# Designing a minibinder for a tail fiber assembly protein

The target is a tail fiber assembly protein from Alcaligenes xylosoxydans xylosoxydans.

Target sequence: MKVLFSPSENSFYPLDMLSDYEQAGTLPADVVAVPYEAFAEFSLGTAPDGKTRAVGDDGLPVWGDVPQPTYEQLAAATDARRDELLYVATMRIAPLEDAVELNLATAEEVDSLRQWKTYRISLSRISTQSGYPSSIQWPEPPN

Starting binder sequence: MSERLRKFFERVAEDFEEFVKEQGFEGMEDMTPKEQIKVFKKFEKEFVEKYPEYRELFGKYPTRVKIAIVQAMLQ

The two are predicted to dock like this:
């Protein structure tokens, strides 16, 4: 099987599919011929642990290191998870607060409200953990 | 690949391989990229005269892309 590789797209283009690329207008202008063995290794094969396909200095595929997430990326992901959990906690707290305010709460509901509020406070303080943002001890939600 | 497109590049590859030898090279691998482009453009003029039905197809691709496809066809 004959294969092209585009350094700019970091992608392979088998010639069997050439008419499809032409019709779609998706064949990059920088394609180069590559051996099938390169396609088999870098596209069909499984990447080695901690590696992803990259473009070498010669414009050919190589295994490169998977980029480590930045502090900002880890913080954004952690904050997003916290915000989702905060929303859930707030939705659980609202009717329990109403029940207490209206003197309709059972003893079980009073205890549940206390647990959900404690959980929500722990979530709101996630960024104060020494492991933030990469190593978080997530509080366990109440029943 | 469409049958017409396959036949086109097969004929281009066969004729270009012969043309390269006529230009004094043993094969494409003996040429710099600049030489490949220069020689391929000379070849294109002769090829389109011989096969005018392929003129439109030649115009669809940049020269470097056609060379890459021909190189792949010859592997």
């Amino acid at each position: 099987m004959k294969v092209l590789f585009s350094p700019s797209e970091n992608s392979f283009y088998p010639l069997d599919m050439l008419s499809d690329y032409e019709q779609a207008g998706t064949l990059p202008a920088d394609v180069v011929a590559v051996p099938y063995e390169a396609f088999a290794e870098f596209s069909l094969g499984t990447a080695p642990d901690g590696k992803t396909r990259a473009v070498g200095d010669d414009g050919l595929p190589v295994w490169g290191d998977v980029p480590q997430p930045t502090y900002e990326q880890l913080a954004a992901a952690t904050d997003a998870r916290r915000d989702e959990l905060l929303y859930v906690a707030t939705m659980r707290i609202a009717p329990l607060e109403d029940a207490v305010e209206l003197n309709l709460a059972t003893a079980e509901e009073v205890d549940s409200l206390r647990q959900w509020k404690t959980y929500r406070i722990s979530l709101s303080r996630i960024s104060t953990q020494s492991g933030y943002p990469s190593s978080i001890q997530w509080p366990e939600p109440p029943n | 690949m469409s049958e017409r497109l396959r036949k086109f590049f097969e004929r281009v590859a066969e004729d270009f391989e012969e043309f390269v030898k006529e230009q004094g090279f043993e094969g494409m691998e003996d040429m710099t990229p600049k030489e490949q482009i220069k020689v391929f453009k000379k070849f294109e003029k002769e090829f389109v005269e011989k096969y005018p039905e392929y003129r439109e197809l030649f115009g669809k691709y940049p020269t470097r892309v056609k060379i890459a496809i021909v190189q792949a066809m010859l592997q």

Every structure and every effect on binding described here comes from computational prediction rather than measurement.

## The binder's first and fourth helices

What does Leu5→Tyr do in the binder's first helix? Predicted affinity falls, so the starting sequence remains the working design. Leu5 rests against target Leu18 and Ser19, whereas the mutant cannot be placed reliably on the target. A bulkier ring with a polar tip may fit poorly here.

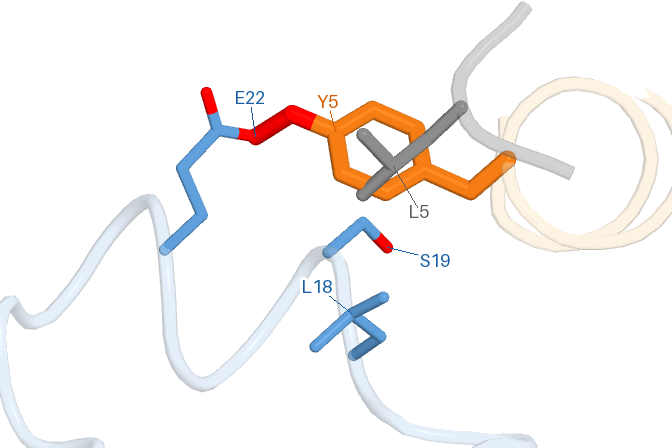
Leu5→Tyr is shown with the old side chain in gray, the new one in orange, and target Leu18, Ser19 and Glu22 in blue. In every panel, a dashed line is a polar contact in that particular model; some don't hold up in repeat predictions, and the text doesn't count them.

How does Gln71→Tyr fare in helix 4? The mutant underperforms in silico and is dropped. Gln71 only grazes target Ala33, and with tyrosine the binding arrangement becomes uncertain. That faint original contact does little to explain the loss.

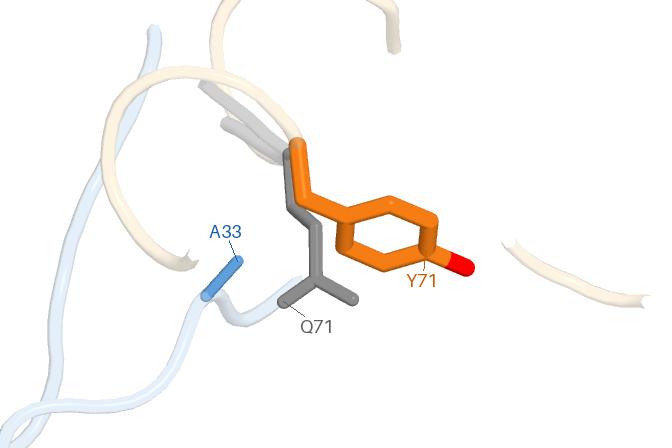
Gln71→Tyr is shown beside target Ala33.

Does Arg11→Gln in helix 1 make a difference? The substitution is predicted to be tolerated, with essentially no change, and Arg11 stays. Neither side chain touches the target consistently, which suggests that this positive charge matters little to the interface.

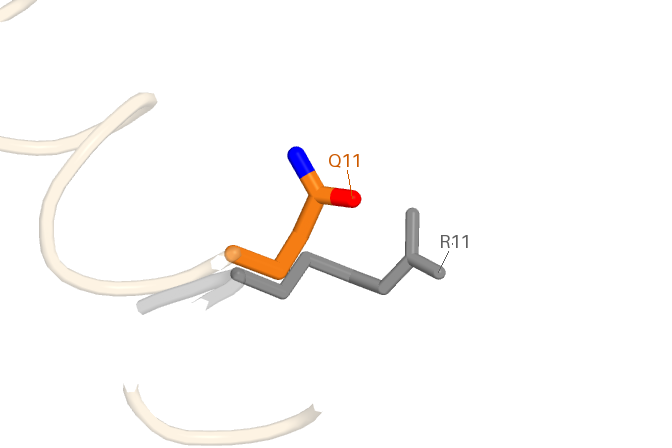
Arg11→Gln is shown with no target residue near enough to draw.

## The binder's C-terminus

What happens with Gln75→Met at the end of the chain? Predicted affinity rises, and the mutant becomes the working design. The backbone hydrogen bond to target Lys2 persists, while methionine adds contacts with target Ala33 and Val34. Covering these nonpolar residues with a flexible hydrophobic chain probably outweighs the loss of contact between binder Met73 and target Leu15.

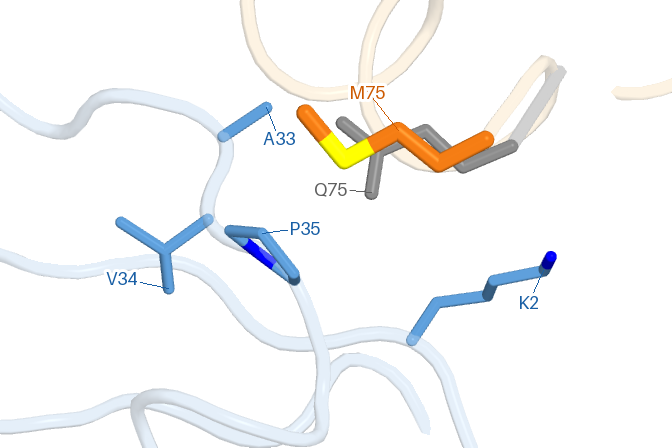
Gln75→Met is shown with target Lys2, Ala33, Val34 and Pro35.

And Met75→Glu at the same position? This is predicted to be severely damaging, so Met75 stays. Where methionine lies against target Ala33 and Val34, glutamate yields no dependable model of the complex. A carboxylate likely suits this nonpolar patch poorly, even with target Lys2 nearby.

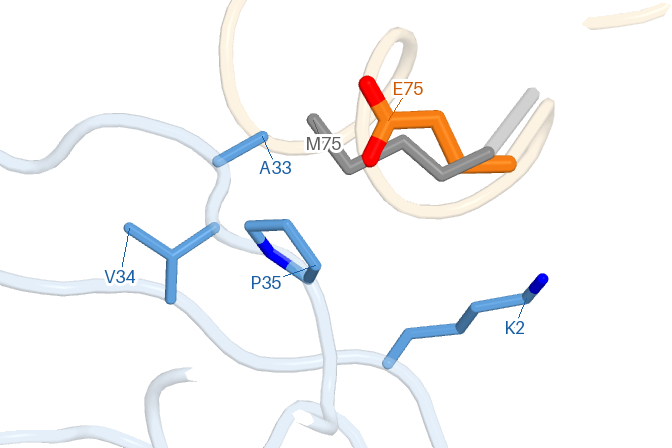
Met75→Glu is shown with target Lys2, Ala33, Val34 and Pro35.

## In and around the target's leucine patch

How does helix 1 respond to Phe9→Val? Predicted affinity falls, and Phe9 is retained. Its ring leans on target Leu18, which the shorter valine scarcely reaches. Other contacts shift both ways, including the loss of the hydrogen bond from binder Tyr61 to target Glu22, but poorer coverage of the leucine is a plausible cause.

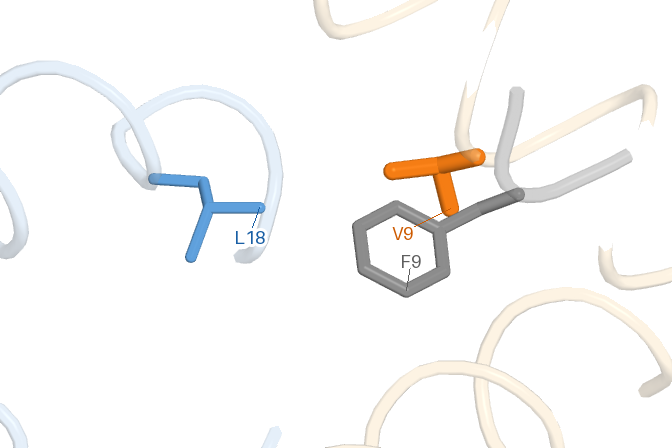
Phe9→Val is shown next to target Leu18.

What follows from Lys60→His in helix 3? The mutant underperforms in silico and is set aside. Both side chains touch target Glu22, but lysine's salt bridge gives way to a hydrogen bond. Histidine is mostly uncharged at neutral pH, so it is probably a poorer partner for this acid.

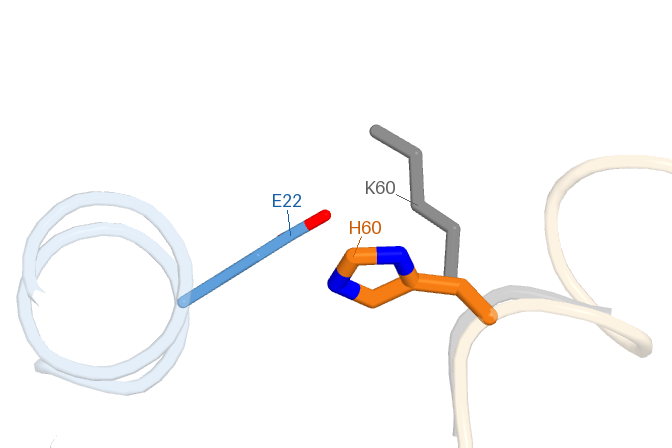
Lys60→His is shown next to target Glu22.

What is the effect of Ala72→Gly in helix 4? Predicted affinity falls sharply, and alanine stays. Ala72 lightly brushes target Lys2, Val3, Leu4, Leu15 and Ala33, while the mutant's position on the target is unresolved. Removing the methyl group may both leave a gap and loosen the helix.

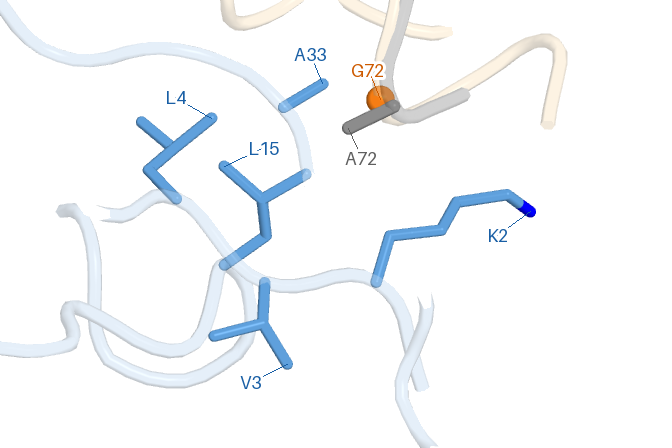
Ala72→Gly is shown among target Lys2, Val3, Leu4, Leu15 and Ala33.

How does Tyr61→Phe fare in the loop after helix 3? It is predicted to be advantageous and joins the working design. The ring gives up its hydrogen bond to target Glu22, still touches that residue and target Leu18, and now reaches target Leu27. Binder Met73 also regains target Leu15. Without the hydroxyl, the ring seems better matched to its leucine neighbors.

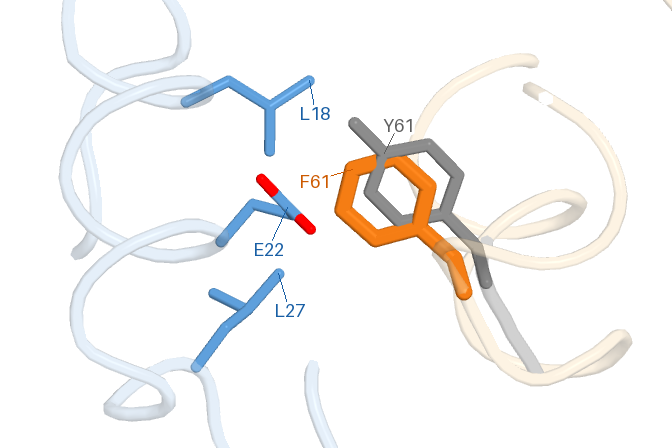
Tyr61→Phe is shown with target Leu18, Glu22 and Leu27.

What does the loop substitution Tyr51→His do? The mutant outperforms the working design in silico and replaces it. Neither residue makes lasting contact with the target, so the interface contacts do not explain the gain.

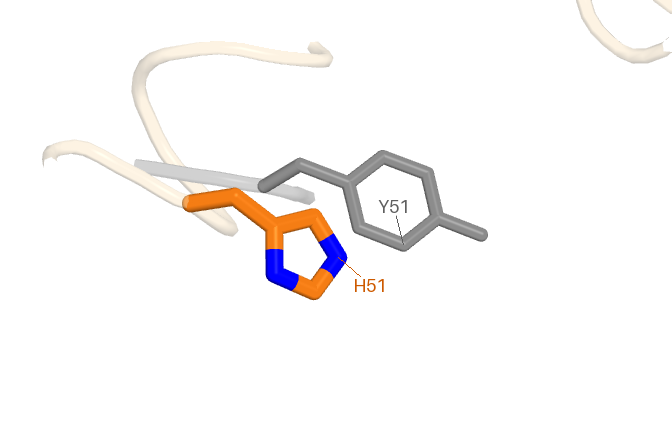
Tyr51→His is shown with no target residue within drawing range.

Does Ile69→Leu in helix 4 matter? Predicted affinity falls steeply, and Ile69 is kept. Leucine preserves isoleucine's contacts with target Leu15 and Leu18 and adds target Leu4, while binder Ser2 meets target Ser19. However, binder Phe61 loses target Leu18 and Leu27, and binder Lys60 no longer nestles against target Glu22. Moving the side chain's branch point may unsettle the neighboring fit.

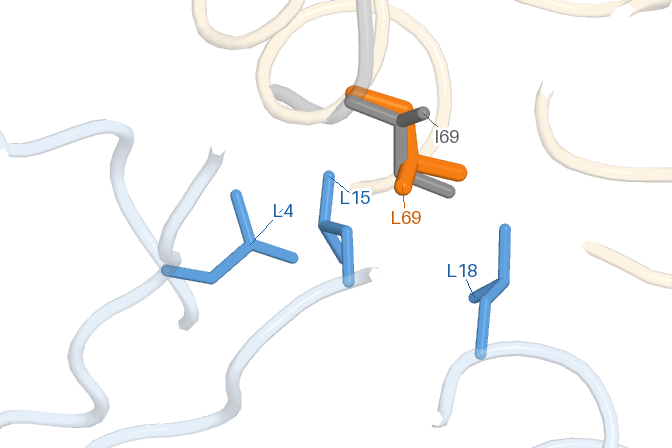
Ile69→Leu is shown with target Leu4, Leu15 and Leu18.

## Along the target loop from Ala29 to Pro35

What comes of Gln71→Glu in helix 4? The substitution is predicted to be damaging and is not adopted. Glutamate sits more firmly against target Ala33 than glutamine does, but bringing a charge to a nonpolar side chain may cost more than the contact returns.

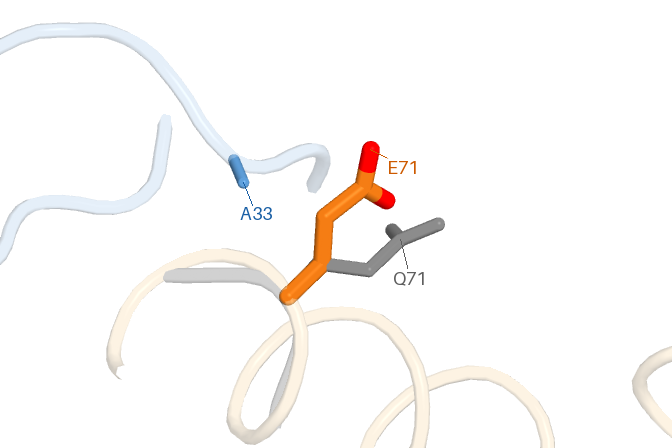
Gln71→Glu is shown beside target Ala33.

How does the same helix take Ala68→Ser? Predicted affinity is about unchanged, and the working design keeps Ala68. Alanine touches target Val31 and Val32. Serine keeps only the first of these and hydrogen-bonds to its backbone, so the gain and loss may cancel.

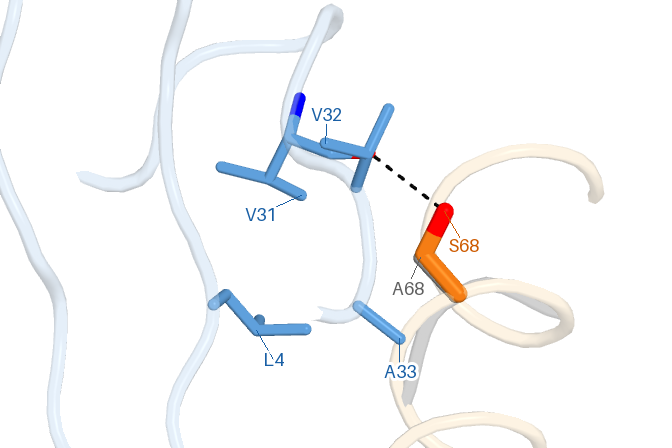
Ala68→Ser is shown with target Leu4, Val31, Val32 and Ala33.

What about Met75→Asp at the C-terminus? This mutant underperforms badly in silico and is discarded. In the working design, Met75 spans target Ala33, Val34 and Pro35 and makes a backbone hydrogen bond to target Lys2. Aspartate merely skims that lysine. As with glutamate, an acid appears unable to replace the hydrophobic cover.

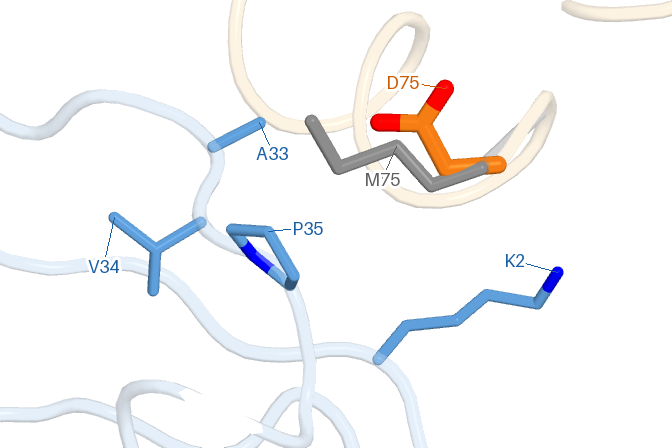
Met75→Asp is shown with target Lys2, Ala33, Val34 and Pro35.

What does Arg64→Pro do early in helix 4? It is predicted to be highly damaging, so Arg64 remains. Both residues make only glancing contact with target Ala29, but binder Ala72 loses its contact with target Ala33 as binder Met1 gains contacts elsewhere. Proline restricts the backbone and lacks an amide hydrogen, which may change how the helix sits.

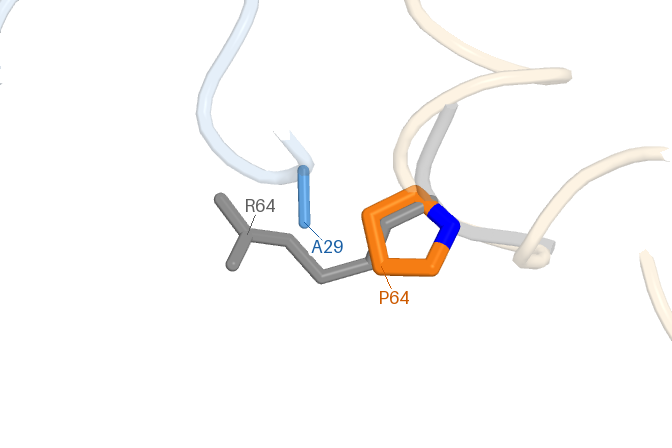
Arg64→Pro is shown near target Ala29.

## Either side of target Leu15

How does Ala72→Leu fare in helix 4? Predicted affinity falls a long way, and the substitution is rejected. Alanine's main partner is now target Ala33. Leucine also presses against target Lys2, Val3, Leu4 and Leu15, with a backbone hydrogen bond to the lysine. Yet binder Lys60, Phe61 and Met73 lose close packing with target Glu22, Leu27 and Leu15, respectively. The extra bulk may wedge the surfaces out of alignment.

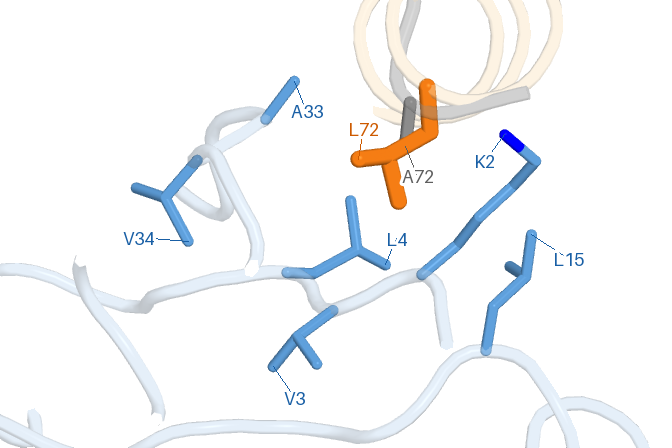
Ala72→Leu is shown among target Lys2, Val3, Leu4, Leu15, Ala33 and Val34.

What results from the charge reversal Arg6→Glu in helix 1? Predicted affinity rises, and Glu6 enters the working design. Arginine hardly engages target Leu15 and Asp16, whereas glutamate settles against target Asp16 and Leu18 and hydrogen-bonds to the latter's backbone. A carboxylate is a good acceptor for a backbone amide, which may explain the gain despite the nearby acid.

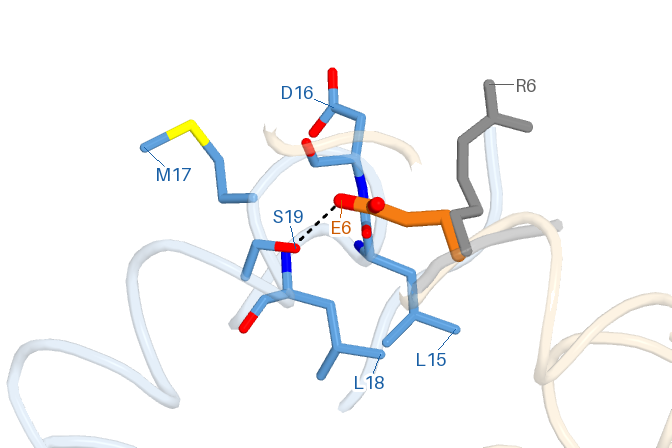
Arg6→Glu is shown with target Leu15, Asp16, Met17, Leu18 and Ser19.

What does Ala72→Ser do in helix 4? The mutant underperforms in silico, so Ala72 stays. Serine trades the contact with target Ala33 for a hydrogen bond to the backbone of target Val3. Binder Met73 gains target Lys2, while binder Leu5 loses target Glu22. Together with the glycine and leucine mutants, this suggests a snug nonpolar site sized for a methyl group.

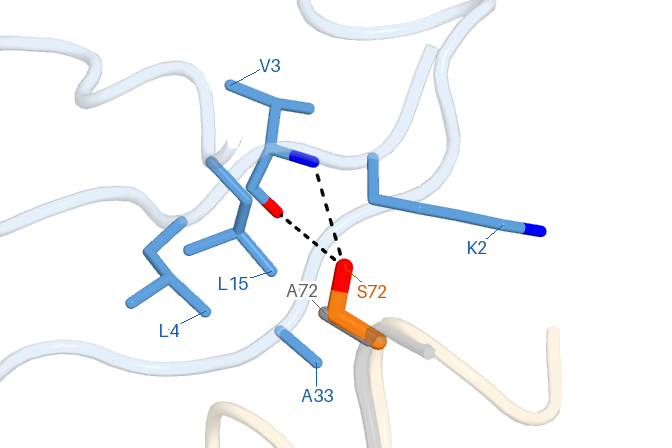
Ala72→Ser is shown among target Lys2, Val3, Leu4, Leu15 and Ala33.

## The whole interface

The best design combines Arg6→Glu, Tyr51→His, Tyr61→Phe and Gln75→Met. It far outperforms the starting binder in silico, and its interface is predicted with confidence.

Final binder sequence: MSERLEKFFERVAEDFEEFVKEQGFEGMEDMTPKEQIKVFKKFEKEFVEKHPEYRELFGKFPTRVKIAIVQAMLM

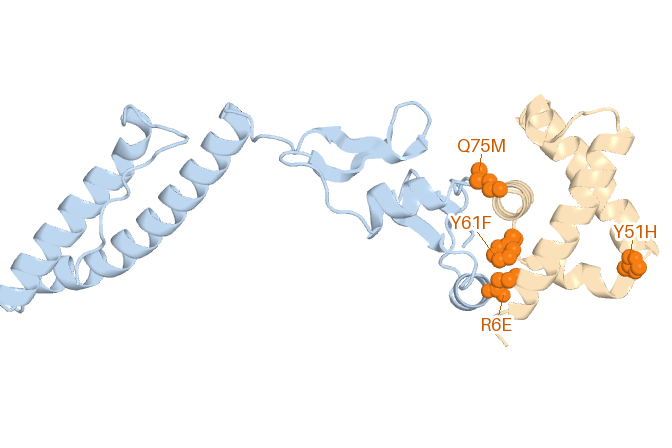
The final complex shows the target in pale blue, the binder in pale orange, and side chains that differ from the start as orange spheres.

The predictions favor hydrophobic cover for target Leu15, Leu18 and Leu27, supplied by binder Leu5, Phe9, Phe61, Ile69 and Met73. Shape counts: phenylalanine is preferred to valine at position 9 and to tyrosine at 61, and isoleucine to leucine at 69. Along the target loop from Ala29 to Pro35, binder Val65 adds nonpolar contact, position 68 accepts alanine or serine, 72 prefers alanine, and 75 prefers the long hydrophobic chain of methionine.

The favored charges have specific partners: binder Lys60 pairs with target Glu22, and binder Glu6 with the backbone of target Leu18. Binder His51 is also favored, for no evident interface reason. The predictions argue against acids at binder positions 71 and 75, tyrosine at 5 and 71, histidine at 60, proline at 64, and making Ala72 smaller, bulkier or more polar.